User: The target is a PAS domain-containing protein from an unclassified Leptolyngbya.

Target sequence, possibly a single domain: MMRIFAFLERDAILQQLIEGVIVTDVKGRITFVNDAASRLHGVAKLDVLPEDYSEMYHLYTEEGHPYPAAELPLSRAVLKDEVVKEARWRIRRSDGTEILVEGNARPVYDEQGRKIAAVLTLRAL

Starting nanobody, numbered sequentially like the target: EVQLVESGGGLVQTGDSLRLSCAASGSTSTFGYMAWFRQAPGKQRELVARVLSDGDTHYADFAKVRFTISRDTAKQTVYLQMSSLRPEDTAVYYCAVAVFSIQYWGQGTQVTVSS

Advisor: Every structure and outcome here comes from a computed prediction, and none from a laboratory measurement.

User: What happens with R50Q + D54G + F100G in the nanobody?

Advisor: The calculation strongly disfavors this candidate, so the starting design remains the running best. There, R50 in CDR2 lies near the like-charged target R106, and D54 rests against target V83 and K85. F100 in CDR3 leans on target K80 and shares a backbone hydrogen bond with it. The candidate has no reliable placement on the target. Losing two packing side chains may outweigh any relief of charge repulsion, but the three effects cannot be separated.

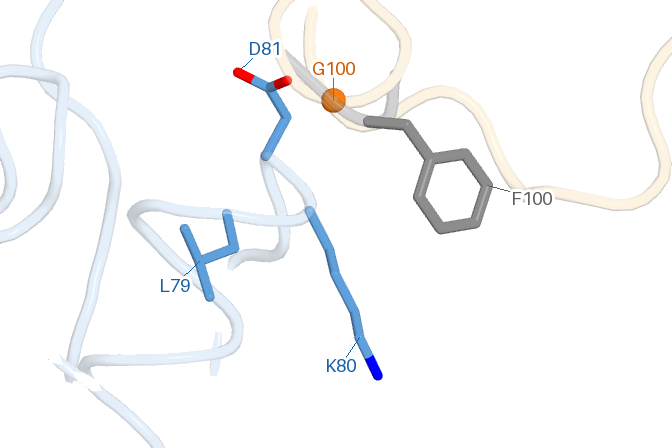
F100G is overlaid on the earlier pose near target L79, K80 and D81, with the old side chain gray, the new one orange and target residues blue. The close-ups each come from a single predicted structure, whose polar contacts are dashed; a bond that most other predictions lack is treated as absent in the text.

User: How does H58E fare?

Advisor: It is favored by the calculation and becomes the running best. H58, in CDR2, has no lasting contact with the target, whereas E58 forms a salt bridge with target R106. Binder D56 gives up R106 and pairs with target K85 instead. Binder S53 also gains a hydrogen bond to the backbone of target V83, and binder Q103 settles against target R114. The likely benefit is that two basic target residues now each have an acidic partner.

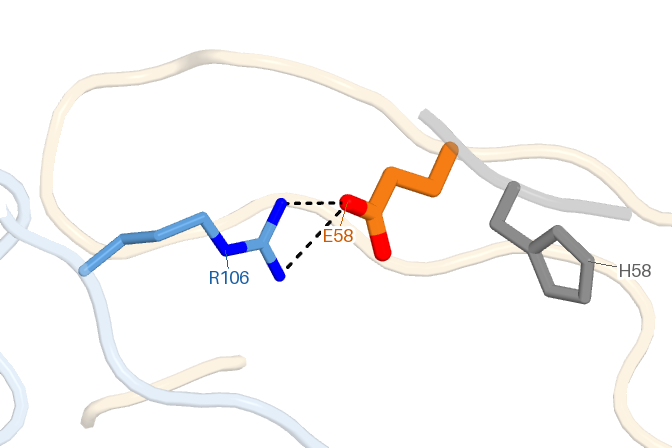
H58E is shown with target R106.

User: With E58 in place, what about S53T + E58Y + A98K?

Advisor: This combination is heavily disfavored, and the running best stands. Binder S53 hydrogen-bonds to the target V83 backbone, E58 pairs with target R106, and A98 in CDR3 makes no consistent contact. After the substitutions, no dependable pose emerges. Tyrosine cannot supply the negative charge for the salt bridge, which is a plausible cause, though the branched threonine or the added lysine could also contribute.

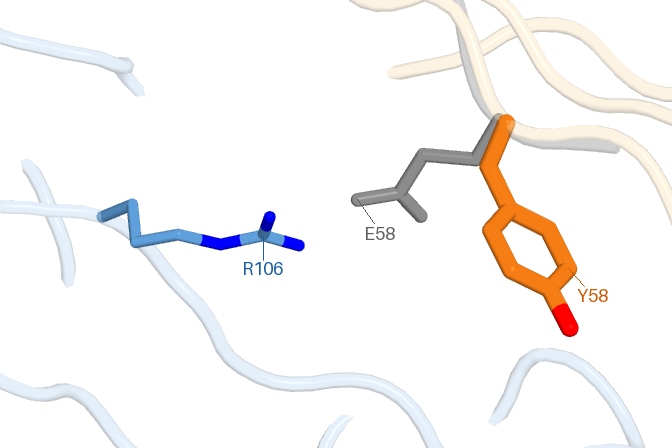
E58Y is superimposed on the earlier pose beside target R106.

User: What does G32Y + F100Y + S101P do?

Advisor: The calculation rates it far below the running best, and it is dropped. G32 in CDR1 only grazes target D81 and Y109. Binder F100 lies against target K80 with a backbone hydrogen bond to D81, and S101 hydrogen-bonds to target K115. The candidate's position is unresolved. Tyrosine might crowd the space at 32, and proline removes a hydroxyl while constraining CDR3, but neither is tested alone here.

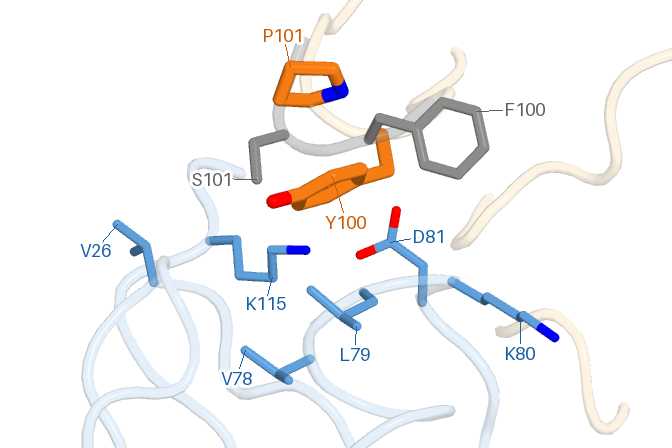
F100Y and S101P are overlaid on the earlier pose near target K80, D81 and K115.

User: And A98I + F100S + Q103H?

Advisor: It is neither favored nor disfavored, so the running best is kept. All three substitutions are in CDR3. I98 reaches target Y109, which alanine does not, while S100 gives up the phenylalanine's contact with target K80 and merely brushes D81. H103 retains the glutamine's packing on target G113 and R114 and its hydrogen bond to the G113 backbone, but loses the one to Q112. Gains and losses may roughly cancel.

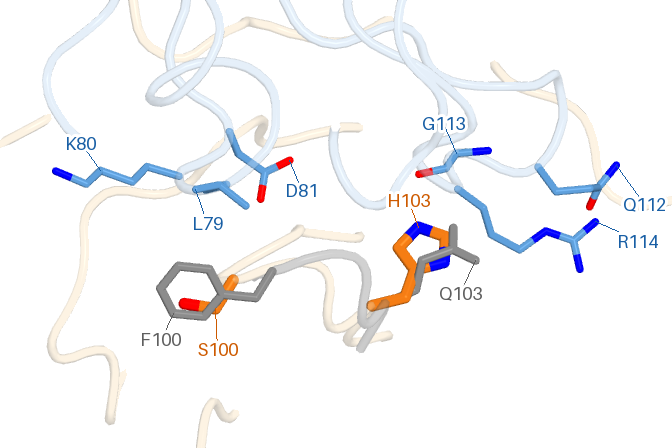
Q103H and F100S appear with target K80, D81, Q112, G113 and R114.

User: What about A98F by itself?

Advisor: Alone, it is strongly disfavored by the calculation and is not adopted. Binder A98 has no steady partner on the target, and with phenylalanine there the complex cannot be modelled with confidence. The ring may be hard to accommodate with the loops as they stand, although the contacts do not show why.

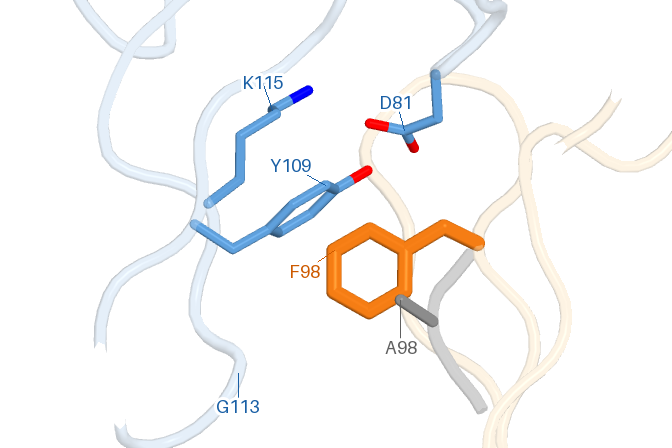
A98F is shown among target D81, Y109, G113 and K115.

User: How does G32E + R50L + S101D compare?

Advisor: The running best is favored over it by a wide margin and stays. In that design, binder R50 lies against target Y109 and hydrogen-bonds to the D110 backbone, a bond that a leucine side chain cannot make. Binder G32 skims target D81 and Y109, and S101 bonds to target K115. The candidate yields no trustworthy pose. Two new acids near target D81 could add repulsion to the loss of the arginine.

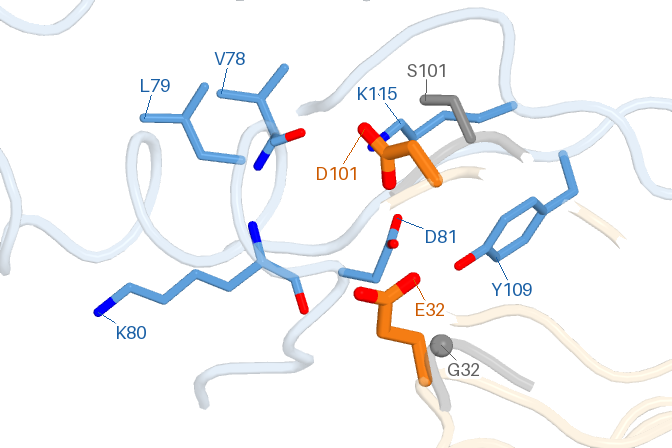
S101D and G32E are placed on the earlier pose near target D81, Y109 and K115.

User: What comes of S101R?

Advisor: The calculation has no real preference, and the binder keeps S101. The serine's hydrogen bond to target K115 disappears, and arginine makes only glancing contact with target V26 and K27. That suggests the bond is dispensable and that this CDR3 position has room for a long side chain.

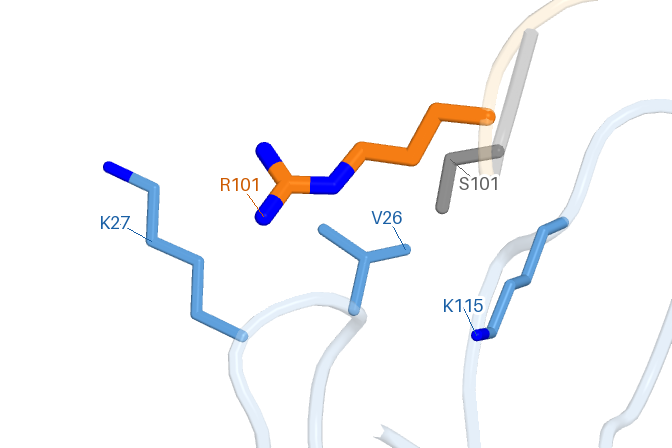
S101R is drawn with target V26, K27 and K115.

User: What about R50K + S53N + D56E?

Advisor: Together they are sharply disfavored, leaving the running best unchanged. These CDR2 residues all engage the target: R50 at Y109 and D110, S53 at the V83 backbone, and D56 through a salt bridge with K85. The substitutions preserve charge and polarity, yet no convincing pose remains. Side-chain length and hydrogen-bond geometry probably matter somewhere in this group.

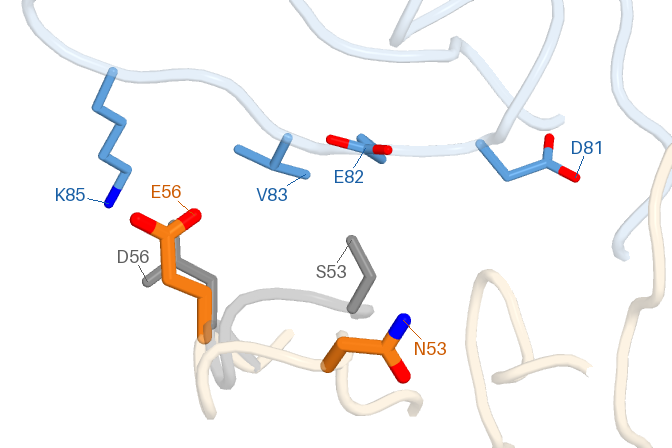
S53N and D56E are overlaid on the earlier pose beside target D81, V83 and K85.

User: And G32D alone?

Advisor: It is strongly disfavored too, so glycine stays. Binder G32 makes only faint contact with target D81 and Y109, but aspartate there leaves the nanobody without a reliable placement. Repulsion from D81 is possible, as is a simple lack of room for a side chain.

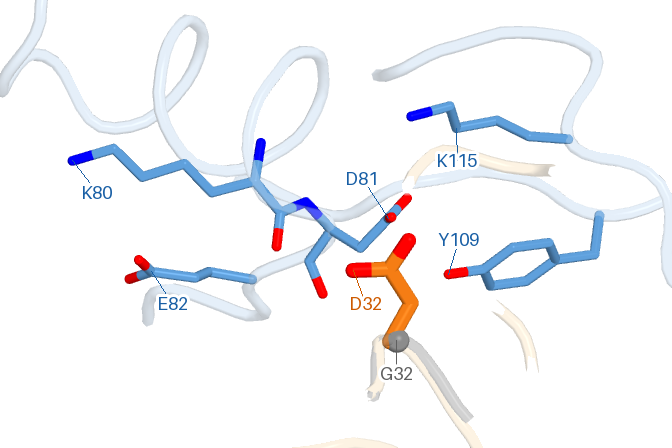
G32D is superimposed on the earlier pose near target D81, E82 and Y109.

User: What happens with T30N + A98F + F100Y?

Advisor: The calculation favors this candidate, which becomes the running best. Binder F98 now nestles against target D81, Y109 and K115, where alanine has no steady contact. Y100 loses the phenylalanine's contacts with target K80 and D81, and binder S101 loses its bond to K115. Position 30 in CDR1 has no lasting target contact before or after.

The new ring plausibly fills space against Y109 and the aliphatic part of K115. However, A98F alone is strongly disfavored, so the gain belongs to the combination. N30, Y100 or both may let the loops accommodate it.

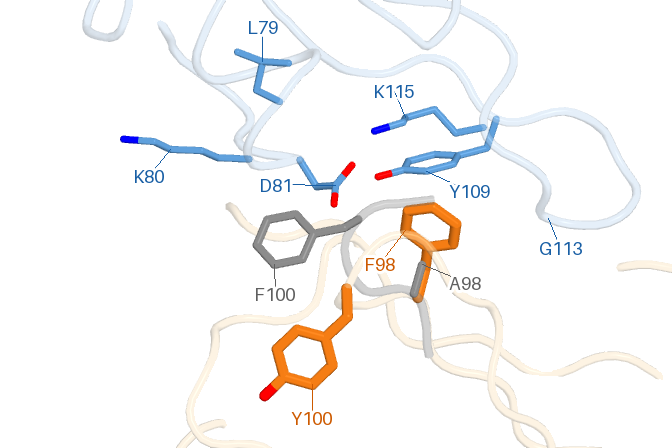
A98F and F100Y are shown with target K80, D81, Y109 and K115.

User: On that background, how does G32L do?

Advisor: It is disfavored by a large margin, and the glycine is retained. The slight contact of binder G32 with target D81 and Y109 gives way to an unresolved complex. Since uncharged leucine fares as poorly as aspartate, limited space or a need for glycine's backbone flexibility is a likelier explanation than charge alone.

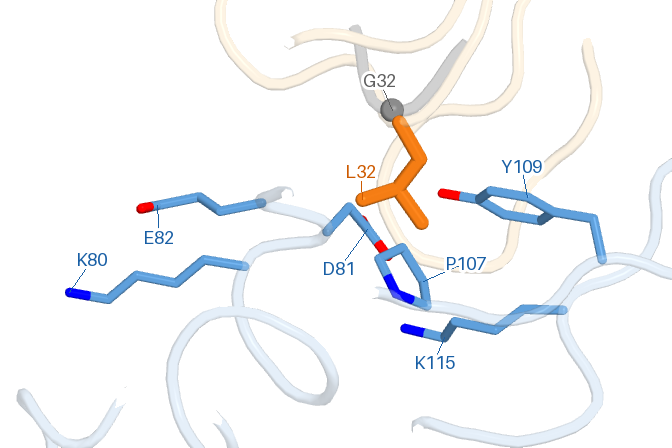
G32L is overlaid on the earlier pose among target D81, P107 and Y109.

User: What is the effect of R50H?

Advisor: The calculation strongly disfavors it, and R50 remains. In the running best, this binder arginine lies along target Y109 and hydrogen-bonds to the backbones of Y109 and D110. Histidine gives no dependable pose. Being shorter and usually neutral, it probably cannot reach the same backbone oxygens. This single substitution shows that the prediction is sensitive to position 50 itself.

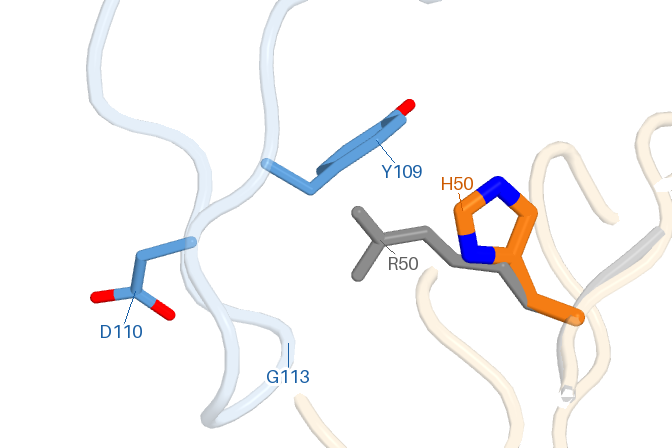
R50H is placed on the earlier pose beside target Y109, D110 and G113.

User: What about Y33N + Q103G?

Advisor: This pair is heavily disfavored and is not carried forward. Y33 in CDR1 presses against target Y109 and G113 and hydrogen-bonds to the G113 backbone. Binder Q103 also touches G113 and bonds to the target Q112 backbone. The candidate cannot be positioned with confidence, perhaps because shrinking both side chains removes two holds on the same target loop.

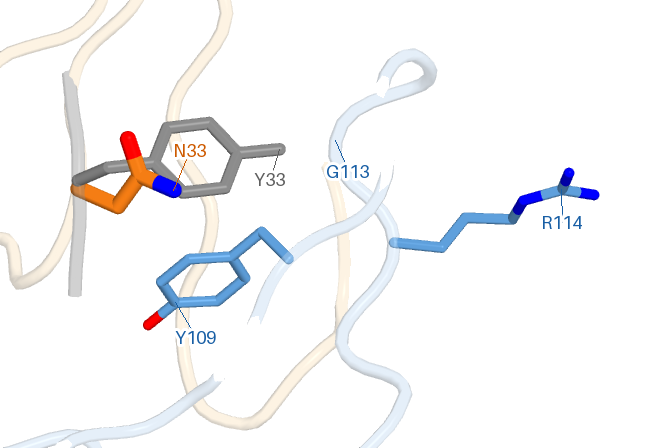
Y33N is superimposed on the earlier pose near target Y109, G113 and R114.

User: And S29G + I102K?

Advisor: These are favored by the calculation, and the candidate takes over as the running best. Neither binder position, 29 in CDR1 or 102 in CDR3, touches the target consistently before or after, so the contacts do not explain the gain. Glycine may ease a loop conformation, or lysine may suit an exposed site better than isoleucine, but both ideas are conjecture.

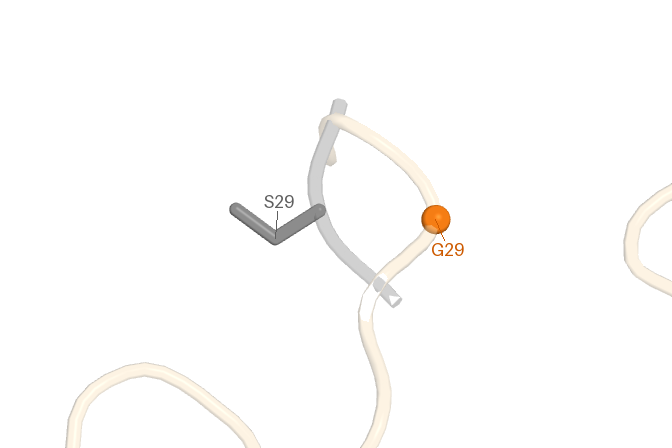
S29G is shown, with no target residue close enough to be drawn.

User: Starting from there, what does G32P do?

Advisor: Proline is strongly disfavored, so the running best holds. Binder G32 still just brushes target D81 and Y109, and replacing it leaves no credible pose. Proline both adds bulk and restricts the backbone, which fits either explanation for the preference for glycine.

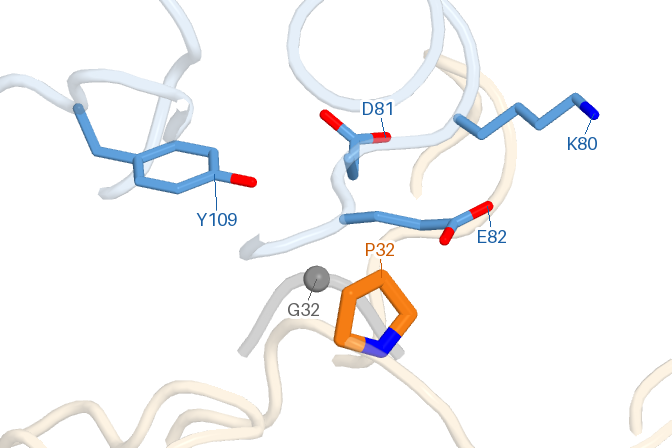
G32P is drawn with target K80, D81, E82 and Y109.

User: How does Y33F + L52V fare?

Advisor: The calculation disfavors it by a long way, and both residues stay as they are. Binder Y33 contacts target Y109 and G113, with a hydrogen bond to the G113 backbone, while L52 in CDR2 packs against target V83 and Y109. The candidate's placement is unreliable. Phenylalanine keeps the ring but lacks the hydroxyl, and valine has less reach than leucine, so either small loss could matter.

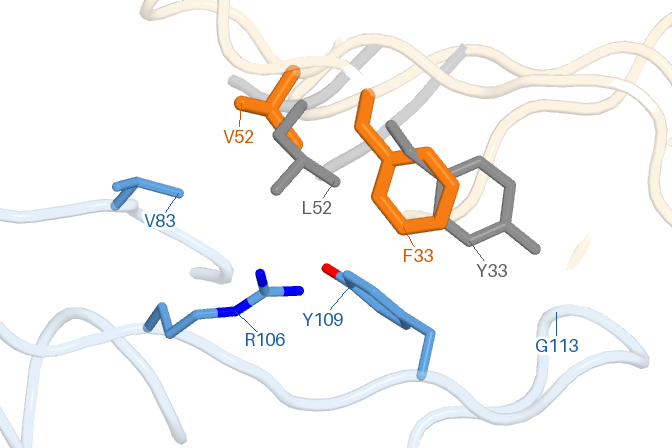
Y33F and L52V are overlaid on the earlier pose near target V83, Y109 and G113.

User: What about Y33F + R50Y + S53F?

Advisor: This candidate is also strongly disfavored and is set aside. All three original binder residues hydrogen-bond to target backbone: Y33 to G113, R50 to Y109 and D110, and S53 to D81 and V83. No settled pose is found with the replacements. They probably sacrifice those bonds, and a ring at 53 may also crowd the target, though the causes cannot be told apart.

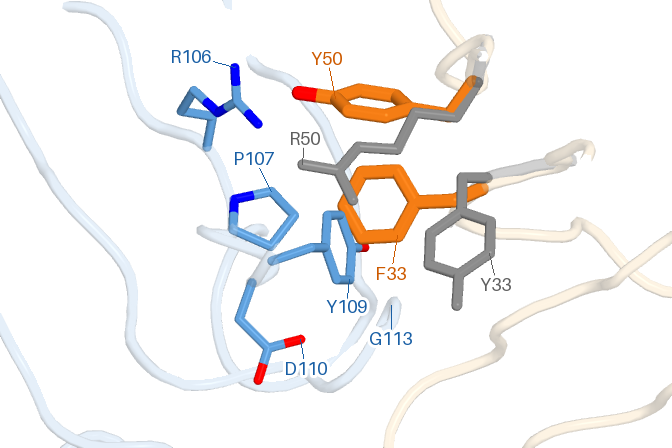
R50Y and Y33F are placed on the earlier pose beside target Y109, D110 and G113.

User: And G32Q + F98Y?

Advisor: The pair is far less favored than the running best, which stands. Binder G32 lightly touches target D81 and Y109, and F98 sits against those two residues and K115. With both replaced, the model finds no secure arrangement. Every single substitution tried at 32 is strongly disfavored, so glutamine could account for this result, leaving the effect of tyrosine at 98 unknown.

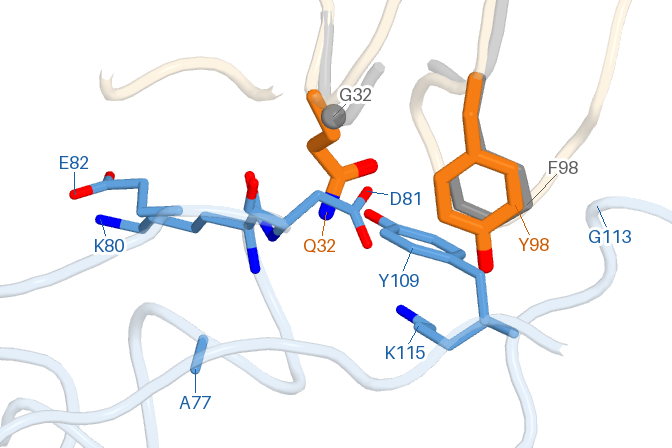
F98Y and G32Q are superimposed on the earlier pose among target D81, Y109 and K115.

User: Which design is best overall, and what does this target want from a binder?

Advisor: The best carries S29G + T30N + H58E + A98F + F100Y + I102K. The calculation favors it strongly over the start, although its predicted interface is only moderately confident.

Its sequence is: EVQLVESGGGLVQTGDSLRLSCAASGSTGNFGYMAWFRQAPGKQRELVARVLSDGDTEYADFAKVRFTISRDTAKQTVYLQMSSLRPEDTAVYYCAVFVYSKQYWGQGTQVTVSS

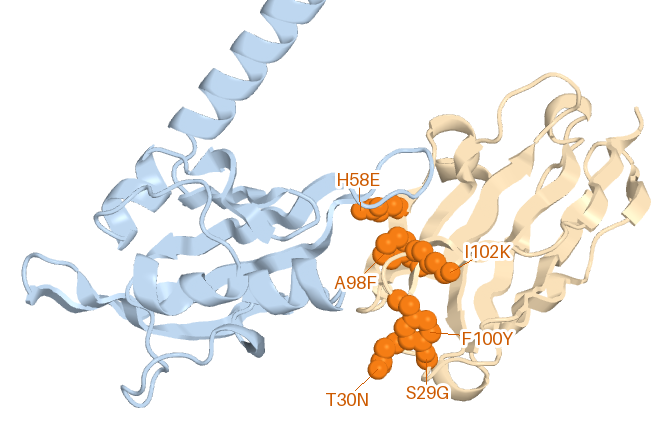
The whole final complex shows the target in pale blue and the binder in pale orange, with side chains that differ from the start as orange spheres.

The predictions favor a binder that surrounds target Y109 with aromatic and aliphatic packing, here from Y33, R50, L52 and F98. The phenylalanine is favored only in the company of N30 and Y100. They also favor hydrogen bonds to the target backbone, with arginine at 50 reaching Y109 and D110, tyrosine at 33 reaching G113, and a small serine at 53 reaching D81 and V83. Binder Q103 and framework F37 add contacts along the target loop at Q112 and G113.

Acidic CDR2 side chains suit the target's basic strand residues, with E58 pairing with R106, and D54 and D56 with K85. Of these, E58 has the most direct support. Binder positions 100 and 101 appear more tolerant.

The predictions argue against adding a side chain at binder G32 or replacing R50. They also discourage changes around Y33, L52, S53 and D56, even conservative ones, though that evidence comes only from combined substitutions.